Designing a minibinder against a glyoxalase

The target is a glyoxalase from an Actinomycetes bacterium, possibly one domain of the protein: MRLHHVNIAVHPDLLEAEMGFLAGCLGLSRLDPGPELAERARWYEFPDGSQVHLSRTTDPISTRPGHIALDVGDALDEIDQRLVAAGLSPQRQQGREPAVSLVSDPAGHLWELRAPD

The starting binder has 83 residues: SGNMRIKEVEVEAEGKKFQVVIVFYSERVITVTVTRGDGFLVATLYFKPDGVEIGVVIVADDEELFRKALEKALEVVKEELAQ

Co-folded model of the target and the binder:
């Protein structure tokens, strides 16, 4: 069993910012969904082949305790710097081993970015 | 894309200072980030014909304090929108 993808709902006016978070900050590769879906599909891929799919909503994101956690290898400091440059606020968790940052993406979802165990 | 504007301010709640970043993505969506050394709150304001709805992400030991700081930050948003 392995994660195929997560779907993240995003307001249309935040879509470009969320794409910048996935590609520019996290470094995900954008997938070509093929000609039938190219207009709407916004799909991104991690190095292991699992994916993020963006869907659109005008509803508020209803947040509950919960988040997505990524093992970012040795790139945590570089990713934090890119997040700050994108106007986001990564919070490095003091005293944590392995190193962890928490951040809200533009769409309003919480992420945990962590060094490997 | 040409509409995005950022305003940075400091607000005070219960004698404590918070950094605030307001991003005006569009006439329909504004984000408000409230930060202090031990936590953060991000509020997303969704403007609809029938009112404003707010989504919140909060990571803080004292959530009530950060919500009070958000109230101060929302006063700044109201002033900016009245311009």
């Amino acid at each position: 069993m392995r994660l195929h993808h997560v779907n993240i709902a995003v307001h249309p006016d935040l879509l470009e910012a969320e794409m910048g978070f996935l590609a520019g900050c996290l470094g995900l590769s954008r997938l070509d969904p093929g000609p039938e879906l190219a207009e709407r599909a916004r799909w991104y891929e991690f190095p292991d082949g699992s994916q993020v799919h963006l869907s659109r909503t005008t509803d508020p994101i209803s947040t509950r305790p919960g988040h997505i956690a990524l093992d970012v290898g040795d790139a945590l400091d570089e990713i934090d710097q890119r997040l700050v440059a994108a106007g986001l606020s990564p919070q490095r968790q003091q005293g944590r081993e392995p190193a962890v940052s928490l951040v809200s993406d533009p769409a309003g979802h919480l992420w945990e970015l962590r060094a490997p165990d | 894309s040409g509409n995005m504007r950022i305003k940075e301010v400091e607000v005070e709640a219960e004698g404590k200072k918070f950094q605030v970043v307001i991003v005006f993505y569009s006439e329909r969506v504004i984000t408000v980030t409230v930060t202090r050394g031990d936590g953060f709150l991000v509020a997303t304001l969704y403007f609809k014909p029938d009112g404003v709805e707010i989504g919140v992400v909060i990571v803080a030991d004292d959530e009530e304090l950060f919500r009070k700081a958000l109230e101060k930050a929302l006063e700044v948003v109201k002033e900016e929108l009245a311009q």

The binder lays its strands across a broad site. At one end, binder Y25, S26, R28 and V29 gather around target H11 and the helical residues D13, L14 and A17. Nearby, binder Y46 and E53 meet target P60. At the other end, binder F40, V42, V57 and V59 cover a strand surface formed by target L102, S104, G108 and L110, with Q91 alongside. Every structure and binding effect here is a computed estimate, not a measurement. Each variant is compared with the reference, the best design so far.

Against the starting reference, R28E with Y46I is predicted to give a much poorer binder. No reliable pose emerges. Binder R28 forms a salt bridge with target D13, and glutamate would put like charges together, while isoleucine lacks the ring that Y46 rests against target H11 and P60. Either replacement could be responsible.

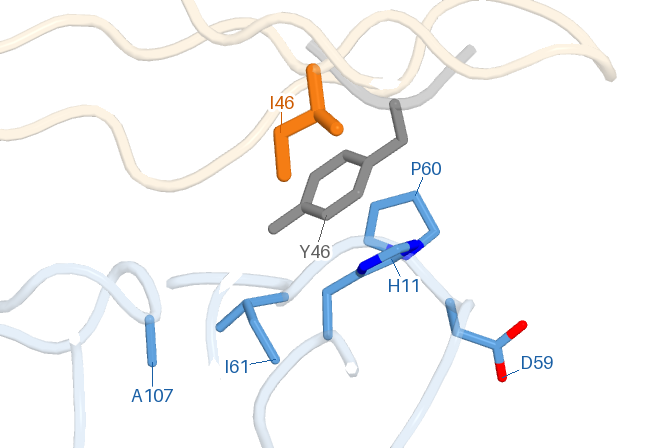
Y46I overlaid on the reference pose near target H11 and P60, with old side chains gray, new ones orange and target residues blue in the close-ups. The close-ups each come from a single predicted structure, whose polar contacts are dashed; the text goes by what most predictions agree on, which may be fewer bonds.

F40V with V57R is expected to weaken the complex greatly. The binder has no dependable placement. In the reference, F40 spans target Q91, L102 and L110, and V57 lies against G108 and L110. The pair shrinks one hydrophobic side chain and makes the other long and charged, and their effects cannot be separated here.

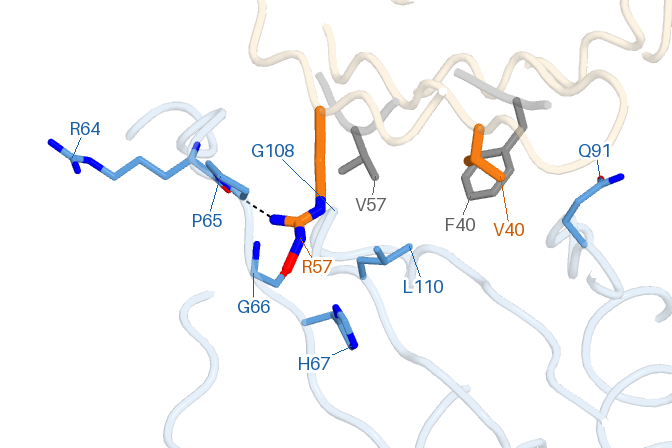
V57R and F40V with target R64, G66, Q91, G108 and L110.

It would seem that Y25I with V29S leaves predicted affinity far lower. The complex is no longer convincingly modelled. Binder Y25 covers target L14 and A17, and V29 sits against H11, D13 and L14, so both replacements plausibly strip nonpolar cover from the same helix.

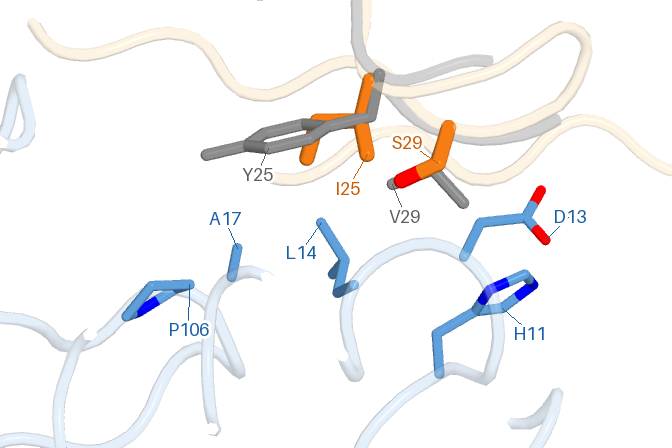
Y25I and V29S overlaid on the reference pose beside target H11, D13, L14 and A17.

For T31R with G55P, the computed verdict is improved binding. Binder T31, in the third strand, has no consistent partner, whereas arginine reaches target L88 and S104 and hydrogen bonds to the backbone of L88, S104 and D105. In a binder loop, G55 only grazes target I61, while proline settles against P60. Elsewhere, binder T33, D38 and Y46 pick up target S89, Q94 and L14 respectively, and V29 leaves D13. Both replacements may contribute, and both enter the reference.

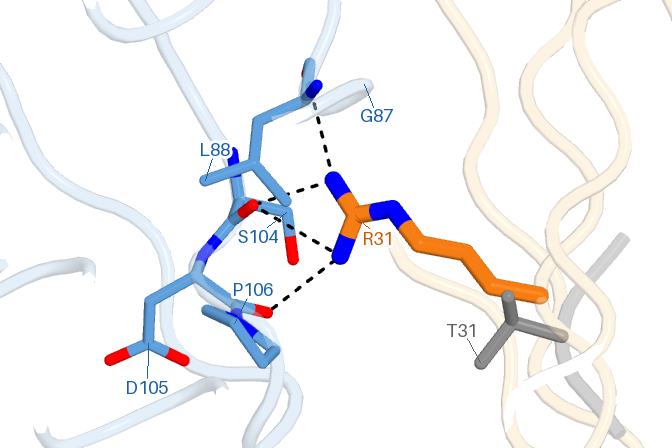
T31R with target L88, S104 and D105.

F40M is predicted to leave the binder about as good as the reference. Methionine keeps target Q91 and L102 and trades L110 for V103. A flexible hydrophobic chain can apparently stand in for the ring, but with no clear gain, F40 stays.

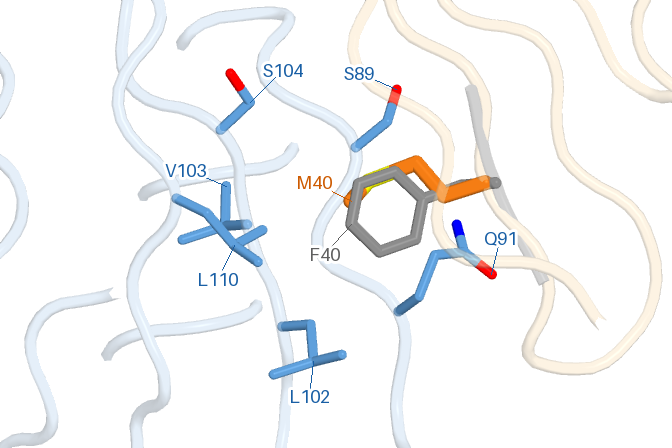
F40M with target Q91, L102, V103 and L110.

V29E is expected to weaken the complex severely. No trustworthy pose remains. Binder V29 nestles against target H11 and L14, and a carboxylate there would probably be partly buried and uncomfortably near target D13. As this replacement comes alone, the loss belongs to position 29.

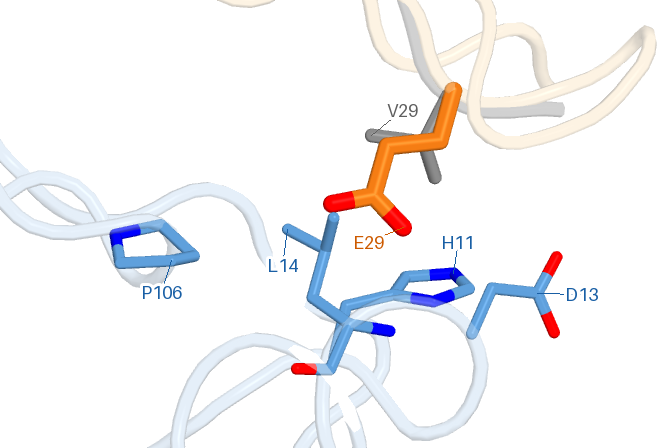
V29E overlaid on the reference pose near target H11, D13 and L14.

F40Y with V56T appears to leave modelled affinity lower. Tyrosine only skims target Q91, giving up the contacts of F40 with L102 and L110, while binder position 56 exchanges a marginal approach to T63 for equally faint ones to S104 and G108. The pose shifts: binder S26 loses its hydrogen bond to target D13 and V29 leaves H11, despite new contacts with G87, D13 and I61. The added hydroxyl may suit the leucine patch poorly, though V56T could share the blame.

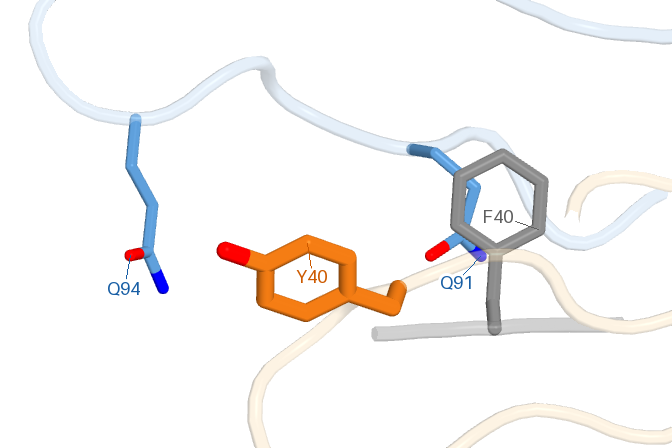
F40Y near target Q91 and Q94, with the old binder overlaid on the new pose.

With Y46G and V56P, predicted binding is much worse. The binder cannot be placed with any assurance. Glycine removes the side chain with which Y46 now bridges target H11, L14 and P60. V56 hardly meets the target, but proline removes a backbone amide hydrogen and could disrupt the binder's sixth strand.

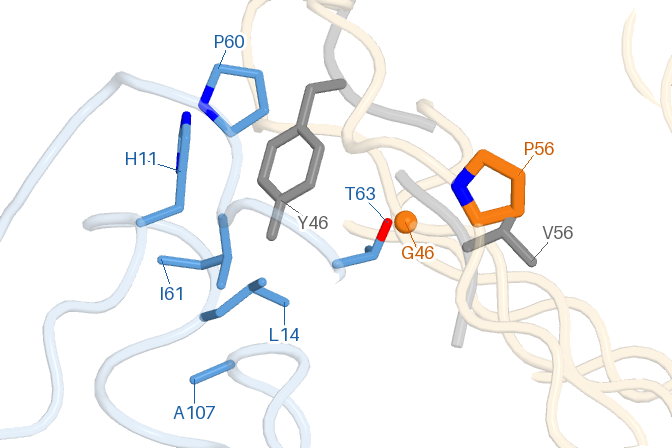
Y46G and V56P overlaid on the reference pose near target H11, L14, P60 and T63.

Y25D with K48E is predicted to make a far poorer binder. Again there is no credible pose. Aspartate replaces the ring covering target L14 and A17 with a charge close to D13, and glutamate reverses the charge of binder K48, which lies against target P60. I suspect the lost ring, but the pair does not isolate it.

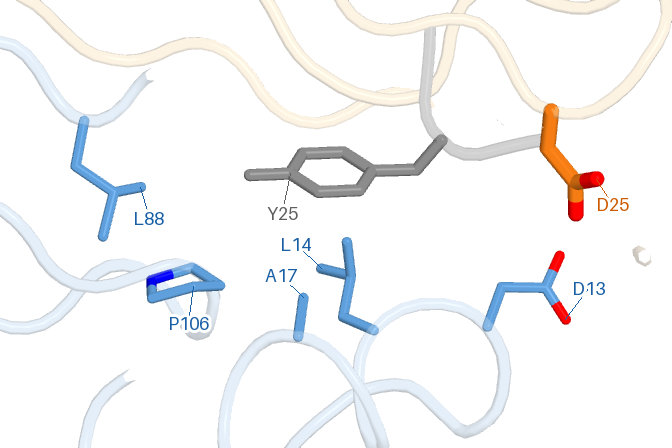
Y25D overlaid on the reference pose beside target D13, L14 and A17.

I6F with V57R is expected to strengthen the complex. Binder position 6, in the first strand, stays peripheral, brushing target A85 instead of G87. V57 by now only grazes the target, whereas arginine lies along T63 and L110 and hydrogen bonds to the backbone of R64 and G108. Binder V21 also gains target G87. The contacts point to arginine, and its earlier failure may reflect F40V or the different background. Both replacements are carried forward.

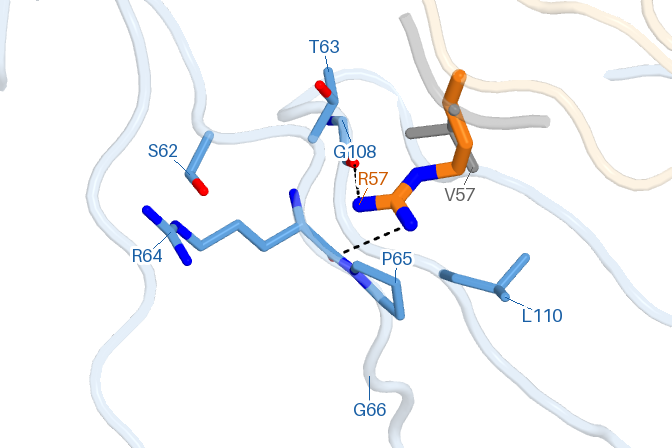
V57R with target T63, R64, G108 and L110.

It would seem that R28Y with R31N leaves computed affinity much lower. No well-defined complex results. Tyrosine cannot keep the salt bridge to target D13, and asparagine is probably too short to reach the backbone of target S104 and D105 as binder R31 does.

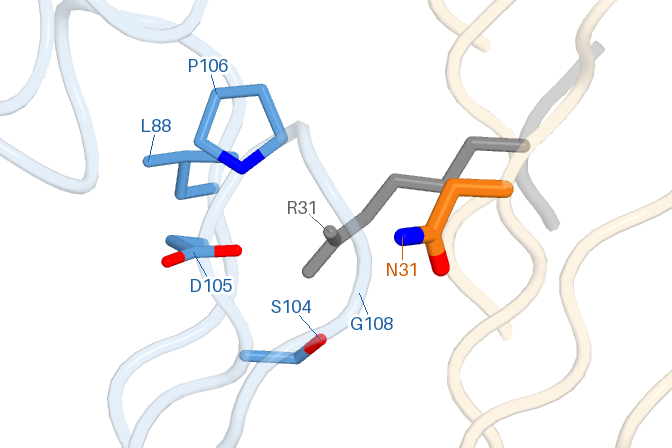
R31N with target L88, S104 and D105.

The predicted verdict on T33N with F40M is improved binding. Asparagine, in the binder's third strand, keeps threonine's contact with target S89 and adds a hydrogen bond to the G87 backbone. Methionine holds target Q91 and L102 but releases L110, and binder V21 loses G87. Since F40M alone was neutral in an earlier background, the new hydrogen bond is the likelier source of the gain. Both join the reference.

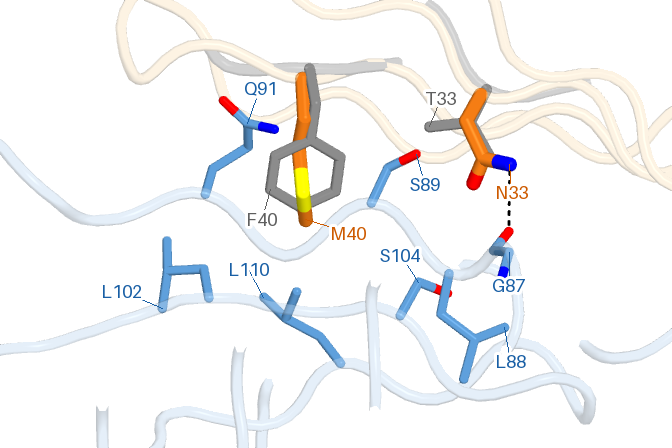
F40M and T33N with target G87, S89, Q91 and L102.

Against this reference, S26Y with D38E is predicted to give a much poorer binder. Its position on the target becomes uncertain. Binder S26 hydrogen bonds to target D13, where tyrosine may be too bulky. D38, in a binder loop, fits against target Q93 and Q94 with hydrogen bonds involving backbone atoms, and the longer glutamate could upset that fit despite keeping the charge.

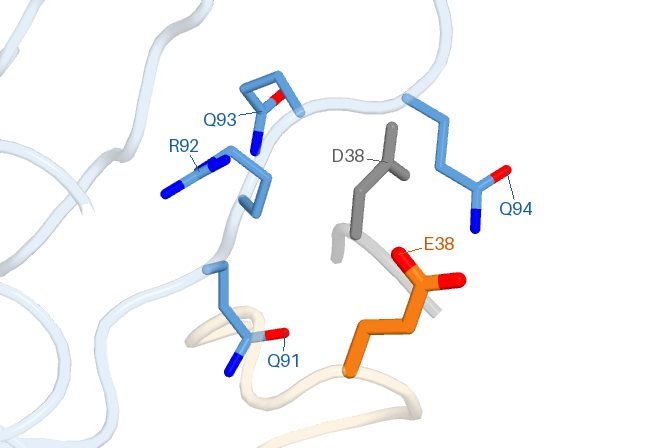
D38E overlaid on the reference pose beside target Q93 and Q94.

R28K with M40Q is expected to weaken the complex sharply. No reliable arrangement is found. Lysine keeps the positive charge but lacks the forked guanidinium that arginine offers target D13. Glutamine is about as long as methionine but brings a polar amide to target L102. Either difference could matter.

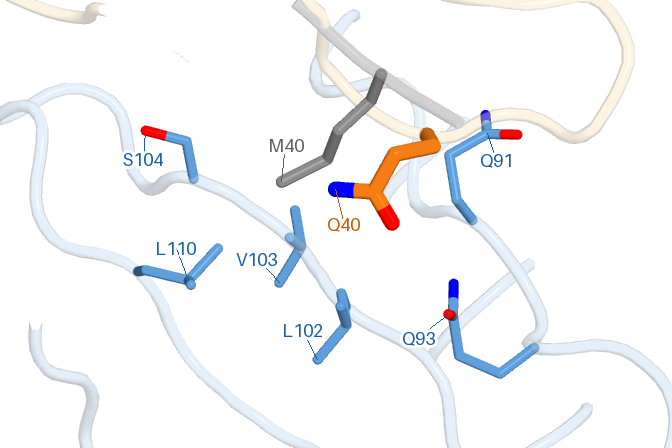
M40Q overlaid on the reference pose near target Q91 and L102.

Y25V with D38S seems to leave predicted affinity far lower. The binder finds no settled pose. Valine probably cannot cover target L14 and A17 as tyrosine does, and serine may not sustain the fit of D38 against target Q93 and Q94.

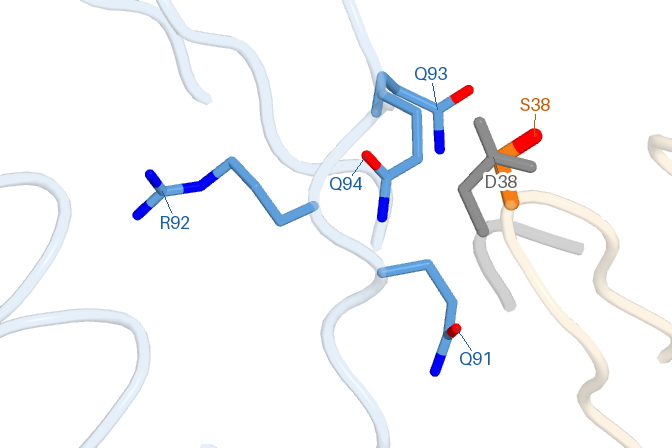
D38S with target Q91, R92, Q93 and Q94.

For R31T with N33T, modelled binding is much worse. Both positions return to their starting threonines, and the binder stays docked. T31 merely brushes target P106, losing the backbone hydrogen bonds to L88, S104 and D105, while T33 keeps S89 but loses the bond to G87. Binder V23 and Y46 also leave target G87 and L14 respectively. This supports the joint value of R31 and N33.

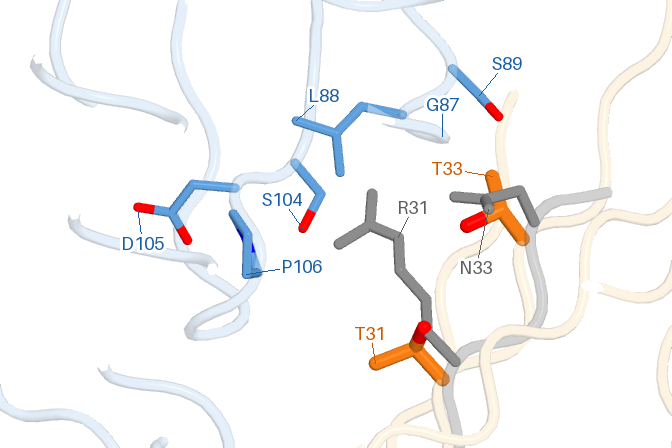
R31T and N33T with target G87, L88, S89, S104 and D105.

P55N is predicted to leave the binder far poorer. No convincing pose survives. Binder P55 rests against target P60, but lost contact is an incomplete explanation, since the starting design docks with glycine here. Perhaps a polar side chain fits this spot badly or changes the loop's shape.

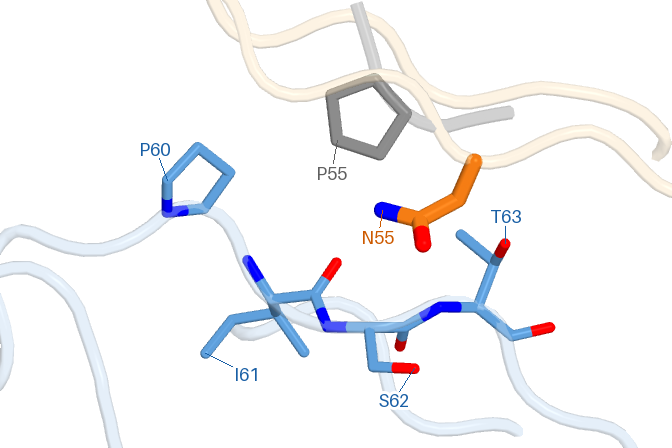
P55N overlaid on the reference pose near target P60 and I61.

G39Q is expected to strengthen the complex. In the binder's fourth strand, glutamine only skirts target Q91, as glycine did, though binder R57 gains a hydrogen bond to the backbone of target G66. The local contacts do not explain the gain; replacing a flexible glycine may steady the strand. The replacement is kept.

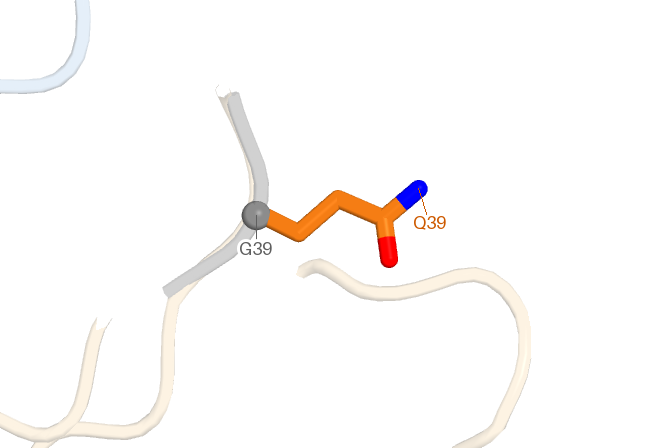
G39Q, with no target residue close enough to be drawn.

This last variant is the best overall, combining I6F, T31R, T33N, G39Q, F40M, G55P and V57R. It is predicted to bind far better than the start, with a confidently modelled interface in which binder F6 now lies against target A85, A86 and G87.

Its sequence is: SGNMRFKEVEVEAEGKKFQVVIVFYSERVIRVNVTRGDQMLVATLYFKPDGVEIPVRIVADDEELFRKALEKALEVVKEELAQ

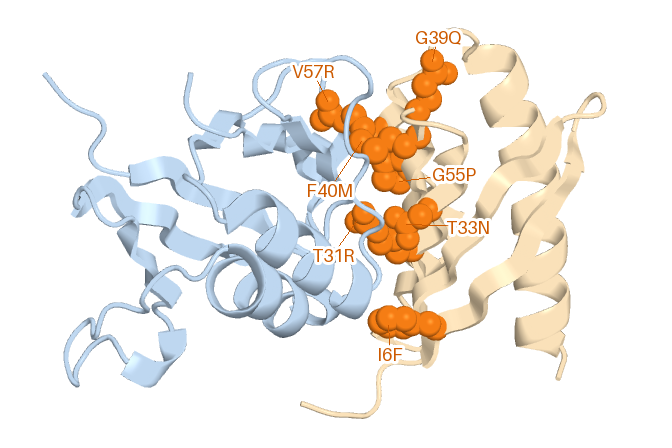
The final complex, with the target pale blue, the binder pale orange and side chains that differ from the start as orange spheres.

The predictions favor a binder that combines nonpolar cover with hydrogen bonds to the target's exposed backbone. Around target H11, D13 and L14, they favor aromatic Y25 and Y46, a small hydrophobic V29, and S26 and R28 as partners for D13. Long arginines at binder positions 31 and 57 reach target backbone around S104 and R64, while N33 and D38 engage the loop at G87 and at Q93 and Q94. Binder position 40 suits methionine or phenylalanine against target L102, position 55 suits proline against P60, and position 39 does better with glutamine than glycine.

The clearest things to avoid are glutamate at binder position 29 and asparagine at 55, each damaging on its own in the predictions. Paired replacements also argue, less decisively, against shrinking Y25 or Y46, altering S26, R28 or D38, shortening R31, or making position 40 small or polar.